The target, a bacterial DUF5678 domain-containing protein: MTDKKRFLEKNSILIKEFDRYVLEHPAFANKIPDNALVVMHLEGDDEFNNWAKETAQSVAEKDNPIVYVTITELKPVRSRIEKLKLELAA

The starting antibody Fv: VH: QVQLVQSGAEVKKPGASVKVSCKASGYNIKKYIMNWMRQAPGQGLEWMGWISAFLDYATYADKFQGRVTFTLDTSISTAYMELSRLRSDDTAVYYCARSDSSRSILQSYPGIWGQGTLVTVSS VL: DVVMTQSPLSLPVTLGQPASISCRSSQSLGESGVNSYLHWYLQKPGQSPQLLIYLASNRASGVPDRFSGSGSGTDFTLKISRVEAEDVGVYYCMQTYGLPHTFGQGTKLEIK

Backbone model:
């Protein structure tokens, strides 16, 4: 997997987690300027963070403030199974 | 004023290649994702993929992987889509569309569309 | 791939009456709320598609306020409060939640 593909996939995961967070914290969204370019960072991943920063800087316009959202901790992944059935085949 | 102007209609034989151009004006094509879609006669829309200069990356829907190539010439603000080994079922109108975004490159969606380019593949 | 299913596929409507178009996805397009990755387009006869609604409920610039979008998760609706002659065409929903991006089959709106 190329570094660019890996970074794009990580960014997609993090922005979707951020979308979920904002739904639960609507007052937080009010702190983000309407024309802001939101850049996801994950604490401890310098390679990804540098890529995300450089990408945003290459596309930002004069009137696009860059807002960094640094995730310092992610909750562990848990099963999403709501219901299941077990069937033994002899 | 953002505008995408595509190259004219093409008639091709099976097995040939076609290269459709999409000239952008009113914005910097280095700063936006460019999508490509197609629409067979009487059918719905189909997403083919996108290309980005700022990501230095292109992605293609699996069914086109290996036959389609997207390129950009940023010096003349033009995107290209080349489709090879044409078949009769590649007959369609091909569209470029610039992504708009809300807050992030991943909250992007096709915004302004070109006028379309009819590619007819017949023997 | 995320499958987008529109209903109805053909929608004859009387001028001035409301119209409603449904779009259902095979997977959630985002959590409940404002950031569902679902968009609506209108393709008028002989024209390229144009963006109407982005992120489920936001009207694109220049789109009349008689158009509104709603929904979240897997179920989305486009409503036209009073259909006008210029609204004739094919309406498509599109998801950008996952790759490949996919469109619904289209809903052809016609005036009776």
């Amino acid at each position: 997997m190329t570094d660019k593909k890996r970074f794009l996939e990580k960014n997609s995961i993090l922005i979707k987690e951020f979308d979920r967070y904002v739904l639960e914290h609507p007052a937080f969204a009010n702190k983000i300027p309407d024309n802001a370019l939101v850049v996801m960072h994950l604490e401890g991943d310098d390679e990804f963070n540098n890529w995300a920063k450089e990408t945003a800087q290459s596309v930002a316009e004069k009137d696009n403030p860059i807002v960094y959202v640094t995730i310092t901790e992610l909750k562990p992944v848990r099963s999403r199974i709501e219901k299941l059935k077990l069937e033994l085949a002899a | 004023q953002v505008q995408l102007v595509q190259s004219g209609a093409e008639v091709k034989k099976p097995g040939a290649s076609v290269k459709v151009s999409c000239k952008a004006s009113g914005y910097n094509i280095k700063k936006y994702i460019m999508n490509w879609m197609r629409q067979a006669p009487g059918q719905g829309l189909e997403w083919m993929g996108w290309i980005s200069a700022f990501l230095d990356y292109a992605t293609y829907a699996d069914k086109f992987q290996g036959r389609v190539t997207f390129t950009l010439d940023t010096s003349i603000s033009t995107a290209y889509m080349e489709l090879s080994r044409l078949r009769s079922d590649d007959t369609a109108v091909y569209y470029c569309a610039r992504s708009d975004s809300s807050r992030s490159i991943l909250q992007s969606y096709p915004g302004i569309w070109g006028q379309g380019t009819l590619v007819t593949v017949s023997s | 791939d995320v499958v987008m299913t529109q209903s109805p596929l053909s929608l004859p409507v009387t001028l001035g009456q409301p119209a409603s178009i449904s779009c259902r996805s095979s997977q959630s397009l985002g959590e409940s709320g404002v950031n569902s990755y679902l968009h609506w387009y209108l393709q008028k006869p002989g024209q390229s598609p144009q963006l109407l609604i982005y992120l489920a409920s936001n009207r694109a610039s220049g789109v009349p306020d008689r158009f509104s979008g709603s929904g979240s998760g897997t179920d989305f609706t486009l409503k036209i409060s009073r259909v006008e002659a210029e609204d004739v065409g094919v309406y498509y929903c599109m998801q950008t939640y996952g790759l490949p991006h996919t469109f619904g089959q289209g809903t052809k709106l016609e005036i009776k």

The site combines a helix running from K4 to L23, a strand around V38, and another helix bearing W51, T55 and V59. Target residues have no prefix, while H: and L: mark the antibody's heavy and light chains, each numbered sequentially. All structures and binding effects here are computed, not measured. Each candidate is made from, and compared with, the best design so far, called the incumbent.

What does H:D56W + H:R103Q do, when H:D56 forms a salt bridge with K4 and H:R103 pairs backbones with V38? The candidate scores below the starting design. It has no reliable pose, so the cause is uncertain, though tryptophan cannot replace the charge pair.

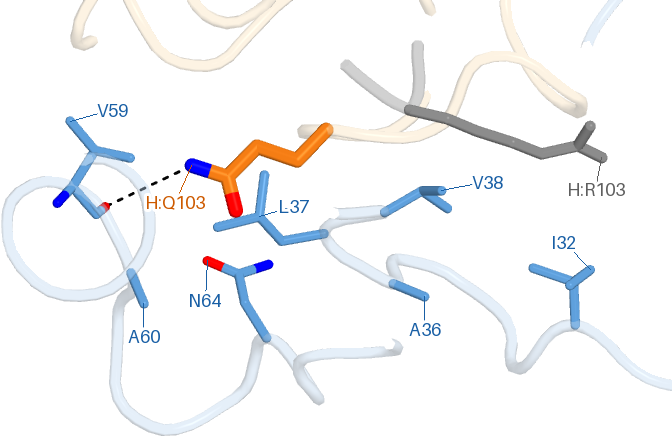
H:R103Q near V38 and V59, with the old side chain gray, the new one orange and target residues blue. These views use one predicted model apiece and draw its polar contacts as dashes; the description keeps to bonds found in a majority of the models.

L:S32 grazes L23, while L:Y37 lies against K16 and hydrogen-bonds to D19. How does L:S32R + L:Y37V fare? Predicted affinity is lower. The binding geometry is unresolved, but valine lacks the hydroxyl and reach that may serve D19.

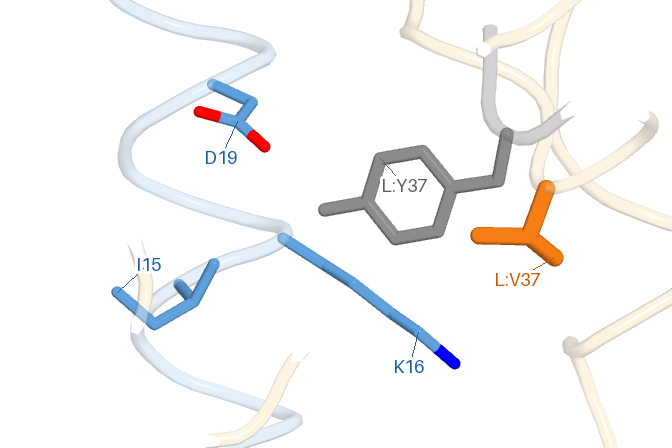
L:Y37V beside I15, K16 and D19.

What follows from H:K31D + H:L55D, where the lysine pairs with E61 and the leucine touches L8 and W51? The result is a predicted loss, with no dependable structure. One aspartate could repel E61, and the other would bring charge to a hydrophobic patch.

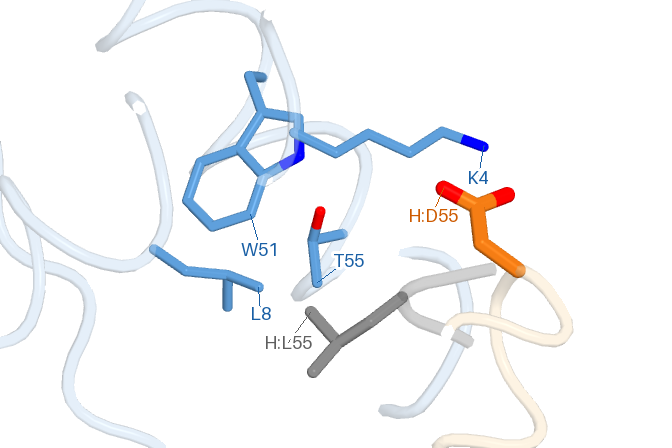
H:L55D laid onto the earlier pose, near L8 and W51.

H:S101 has no steady contact, and L:Y97 meets K16 through packing and a backbone hydrogen bond. Where does H:S101R + L:Y97W land? It scores above the starting design and becomes the incumbent. H:R101 bonds to the V59 backbone, and L:W97 keeps both K16 contacts. Elsewhere, H:Y32 gains a bond to E61 and L:E31 leaves L23. Arginine's reach plausibly helps, although the edits are not tested separately.

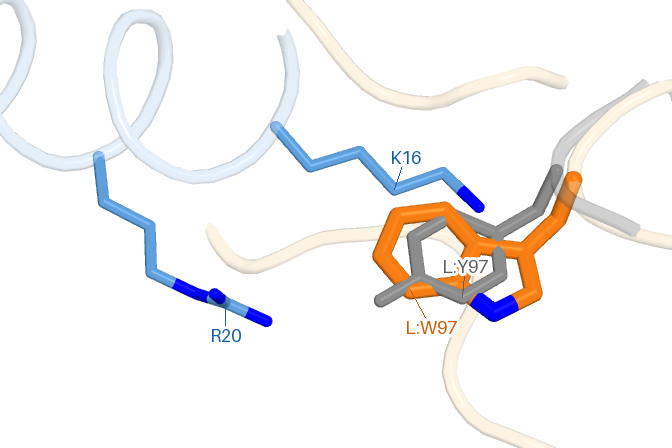
L:Y97W with K16 and R20.

How does H:Y57N + L:S32E compare, given that H:Y57 rests on K5 and L8, and L:S32 now touches L23? Predicted affinity is far lower. The antibody cannot be placed with confidence, but removing the ring that covers this helix may contribute.

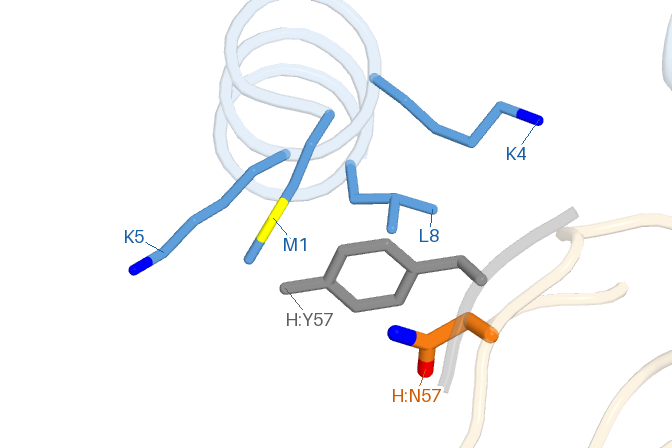
H:Y57N near K4, K5 and L8.

With H:L55 against L8 and W51, and L:S32 against L23, what comes of H:L55Y + L:S32T? A large predicted loss follows, without a trustworthy pose. Tyrosine may crowd a space suited to leucine, though threonine could share the blame.

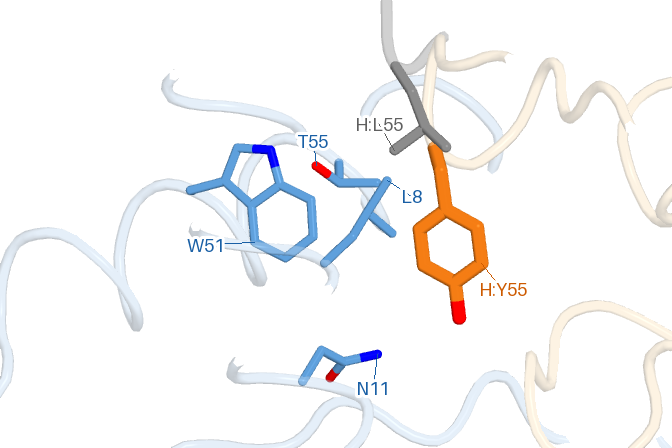
H:L55Y among L8, N11, W51 and T55.

H:I105 touches T55, and L:E31 packs and forms a salt bridge with R20. What happens when H:I105V + L:E31D shortens both? The candidate scores below the incumbent. H:V105 meets L37 and V59 instead, while L:D31 keeps only the salt bridge. H:R101 gains a bond to N64, but bonds to A60 and E61 and packing with I15 disappear, suggesting a looser fit.

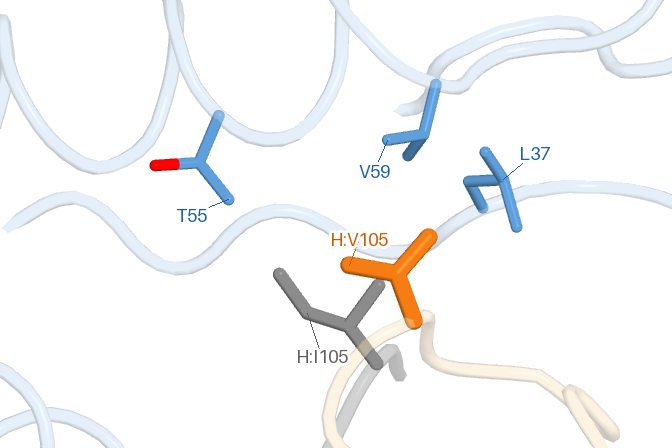
H:I105V with L37, T55 and V59.

What is the effect of H:R103Y + L:W97Q, whose old residues pack and make backbone hydrogen bonds with V38 and K16, respectively? Predicted affinity is lower, and no clear pose emerges. Backbone bonds could in principle survive either edit, so the cause remains open.

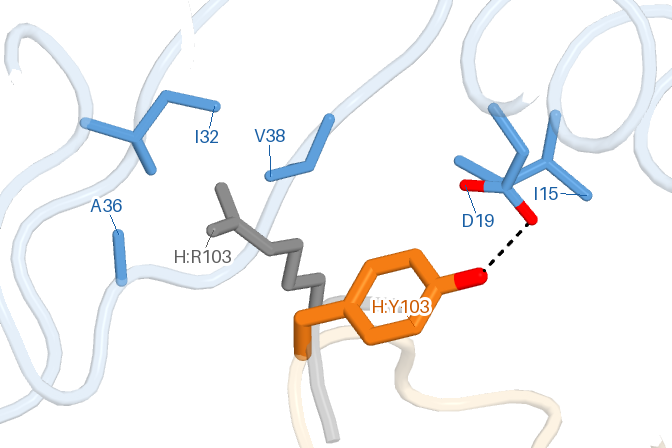
H:R103Y near I32, A36 and V38.

H:D56 pairs with K4, and L:N35 sits against D19. How does H:D56L + L:N35S score? It falls far below the incumbent, with its placement uncertain. Both replacements of H:D56 remove the negative charge, hinting that the salt bridge matters.

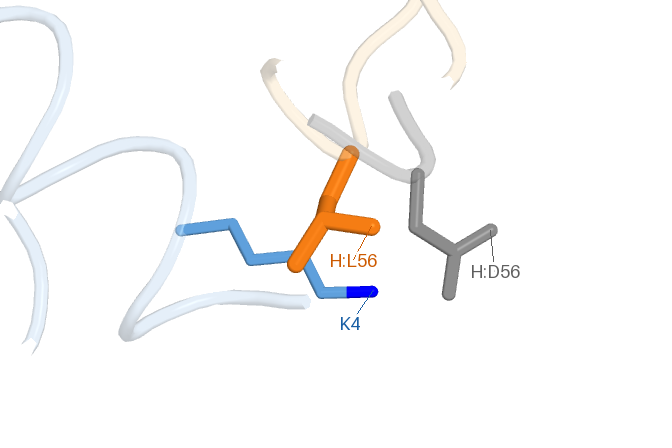
H:D56L laid onto the earlier pose, beside K4.

What about H:S104N + L:Y37W, where the serine touches I15 and the tyrosine bonds to D19? This is a predicted gain, and both edits carry forward. H:N104 keeps I15 and adds hydrogen bonds to N11 and the V38 backbone. L:W37 trades the D19 bond for packing against I15 and K16. The larger side chains seem to fill the interface better.

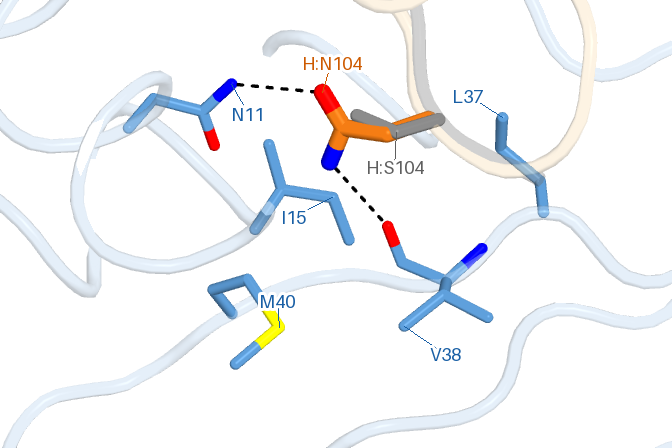
H:S104N among N11, I15 and V38.

H:N104 now holds those hydrogen bonds, whereas L:S36 has no lasting contact. Which way does H:N104F + L:S36A go? Predicted affinity is higher, making this the incumbent. H:F104 nestles against I15, F18, V38 and M40, while L:A36 still lacks a steady partner. Burying a ring in this hydrophobic patch probably outweighs the lost bonds, including that from H:R101 to V59.

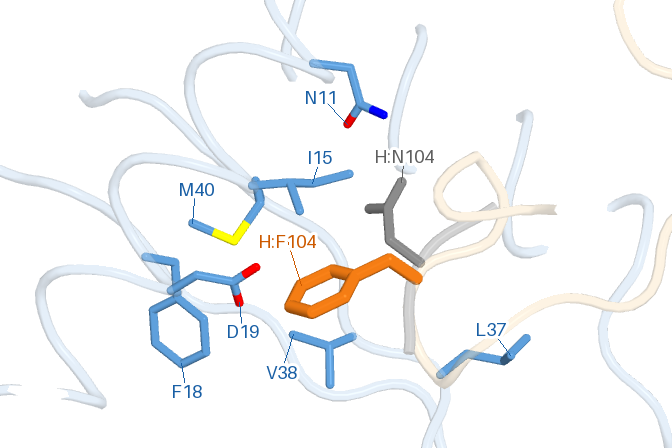
H:N104F with I15, F18, V38 and M40.

Given that H:Y32 no longer has a steady contact and L:W97 lies on K16, what does H:Y32H + L:W97Y do? It scores about level with the incumbent, which stays. H:H32 finds no partner, and L:Y97 keeps the K16 contacts. Either ring appears adequate, which points tentatively to H:S101R as the source of the earlier gain.

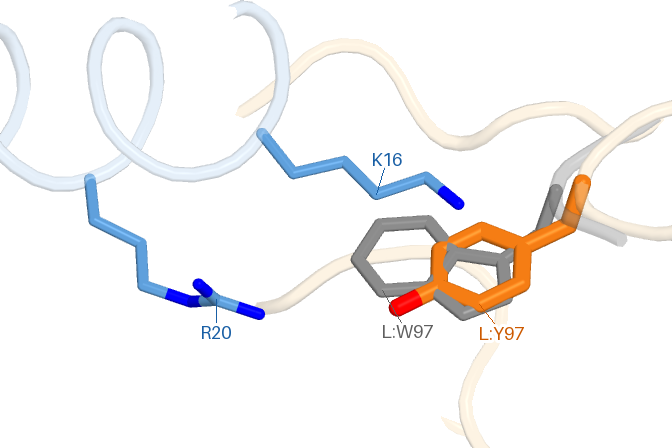
L:W97Y beside K16 and R20.

H:K31 touches V59 and pairs with E61, while H:L106 contacts L8, N11 and W51. How does H:K31R + H:L106I fare? The predicted loss is large. H:R31 only brushes the stretch from S58 to E61, H:I106 loses N11, and H:F104 leaves M40. New hydrogen bonds elsewhere apparently do not compensate. Charge and hydrophobic character are conserved, so shape is the likely problem.

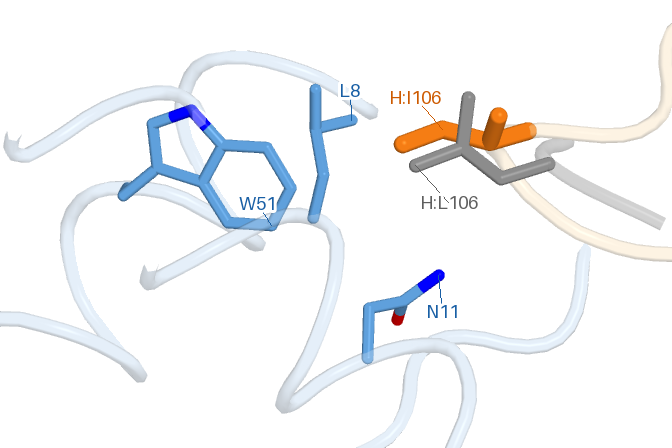
H:L106I with L8, N11 and W51.

Where does H:I105F + L:G33P stand, when the isoleucine touches L37, A56 and V59 and the glycine has no stable contact? It scores above the incumbent and replaces it. H:F105 lies against L37, V39, T55 and A56, and its backbone bonds to N11 and V38. H:R101 regains its V59 bond, though H:L106 leaves L8 and N11. The ring may fill the space between strand and helix. L:P33 only skims L23, but could help by stiffening its loop.

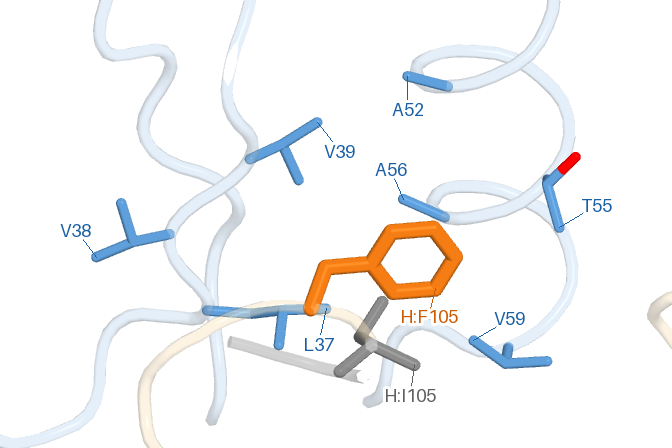
H:I105F among L37, V39, T55 and A56.

H:L55 touches L8 and W51 and bonds through its backbone to K4, while H:R103 bonds to the backbones of I32 and V38. What results from H:L55V + H:R103T? Predicted affinity is far lower. H:V55 keeps only L8, and H:T103 merely grazes L37. Both shorter, branched side chains seem unable to sustain the old contacts.

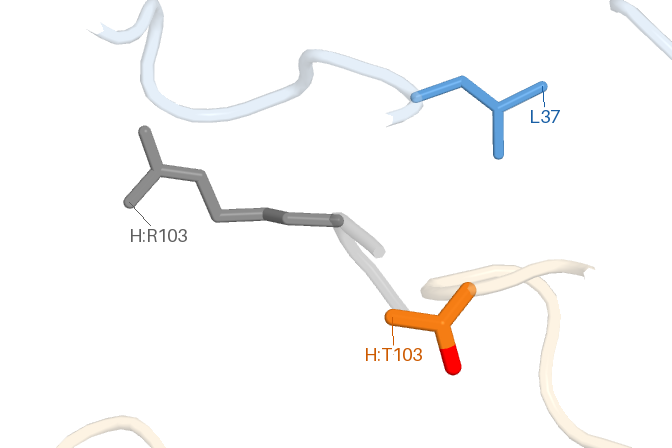
H:R103T near L37, with the old binder laid onto the new pose.

The best design carries H:S101R + H:S104F + H:I105F + L:G33P + L:S36A + L:Y37W + L:Y97W. It scores far above the start and has a confidently modelled interface.

Its sequence: VH: QVQLVQSGAEVKKPGASVKVSCKASGYNIKKYIMNWMRQAPGQGLEWMGWISAFLDYATYADKFQGRVTFTLDTSISTAYMELSRLRSDDTAVYYCARSDRSRFFLQSYPGIWGQGTLVTVSS VL: DVVMTQSPLSLPVTLGQPASISCRSSQSLGESPVNAWLHWYLQKPGQSPQLLIYLASNRASGVPDRFSGSGSGTDFTLKISRVEAEDVGVYYCMQTWGLPHTFGQGTKLEIK

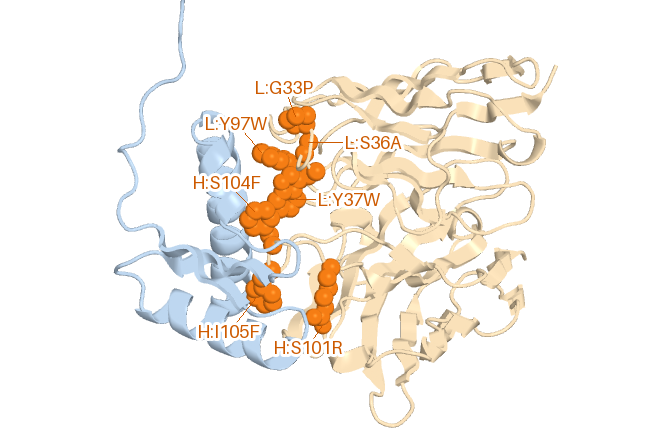
The final complex, with the target pale blue, the binder pale orange and side chains that differ from the start as orange spheres.

The predictions favor an aromatic core in the third heavy-chain binding loop: H:F104 against I15, F18, V38 and M40, and H:F105 between the strand and the T55 helix. Beside them, the long H:R101 and H:R103 bond to target backbone. On the light chain, they favor L:W37 over I15 and K16, and accept either L:W97 or L:Y97.

Around that core, they favor keeping H:L55 and H:L106 against W51, the acidic H:D56 at K4, the H:Y57 ring over K5 and L8, and H:K31 by V59. Since edits come in pairs, these preferences are inferences. The changes to avoid appear to be adding charge at the L8 and W51 patch, removing the charge that faces K4, replacing H:R103, and reshaping well-fitted leucines, even conservatively.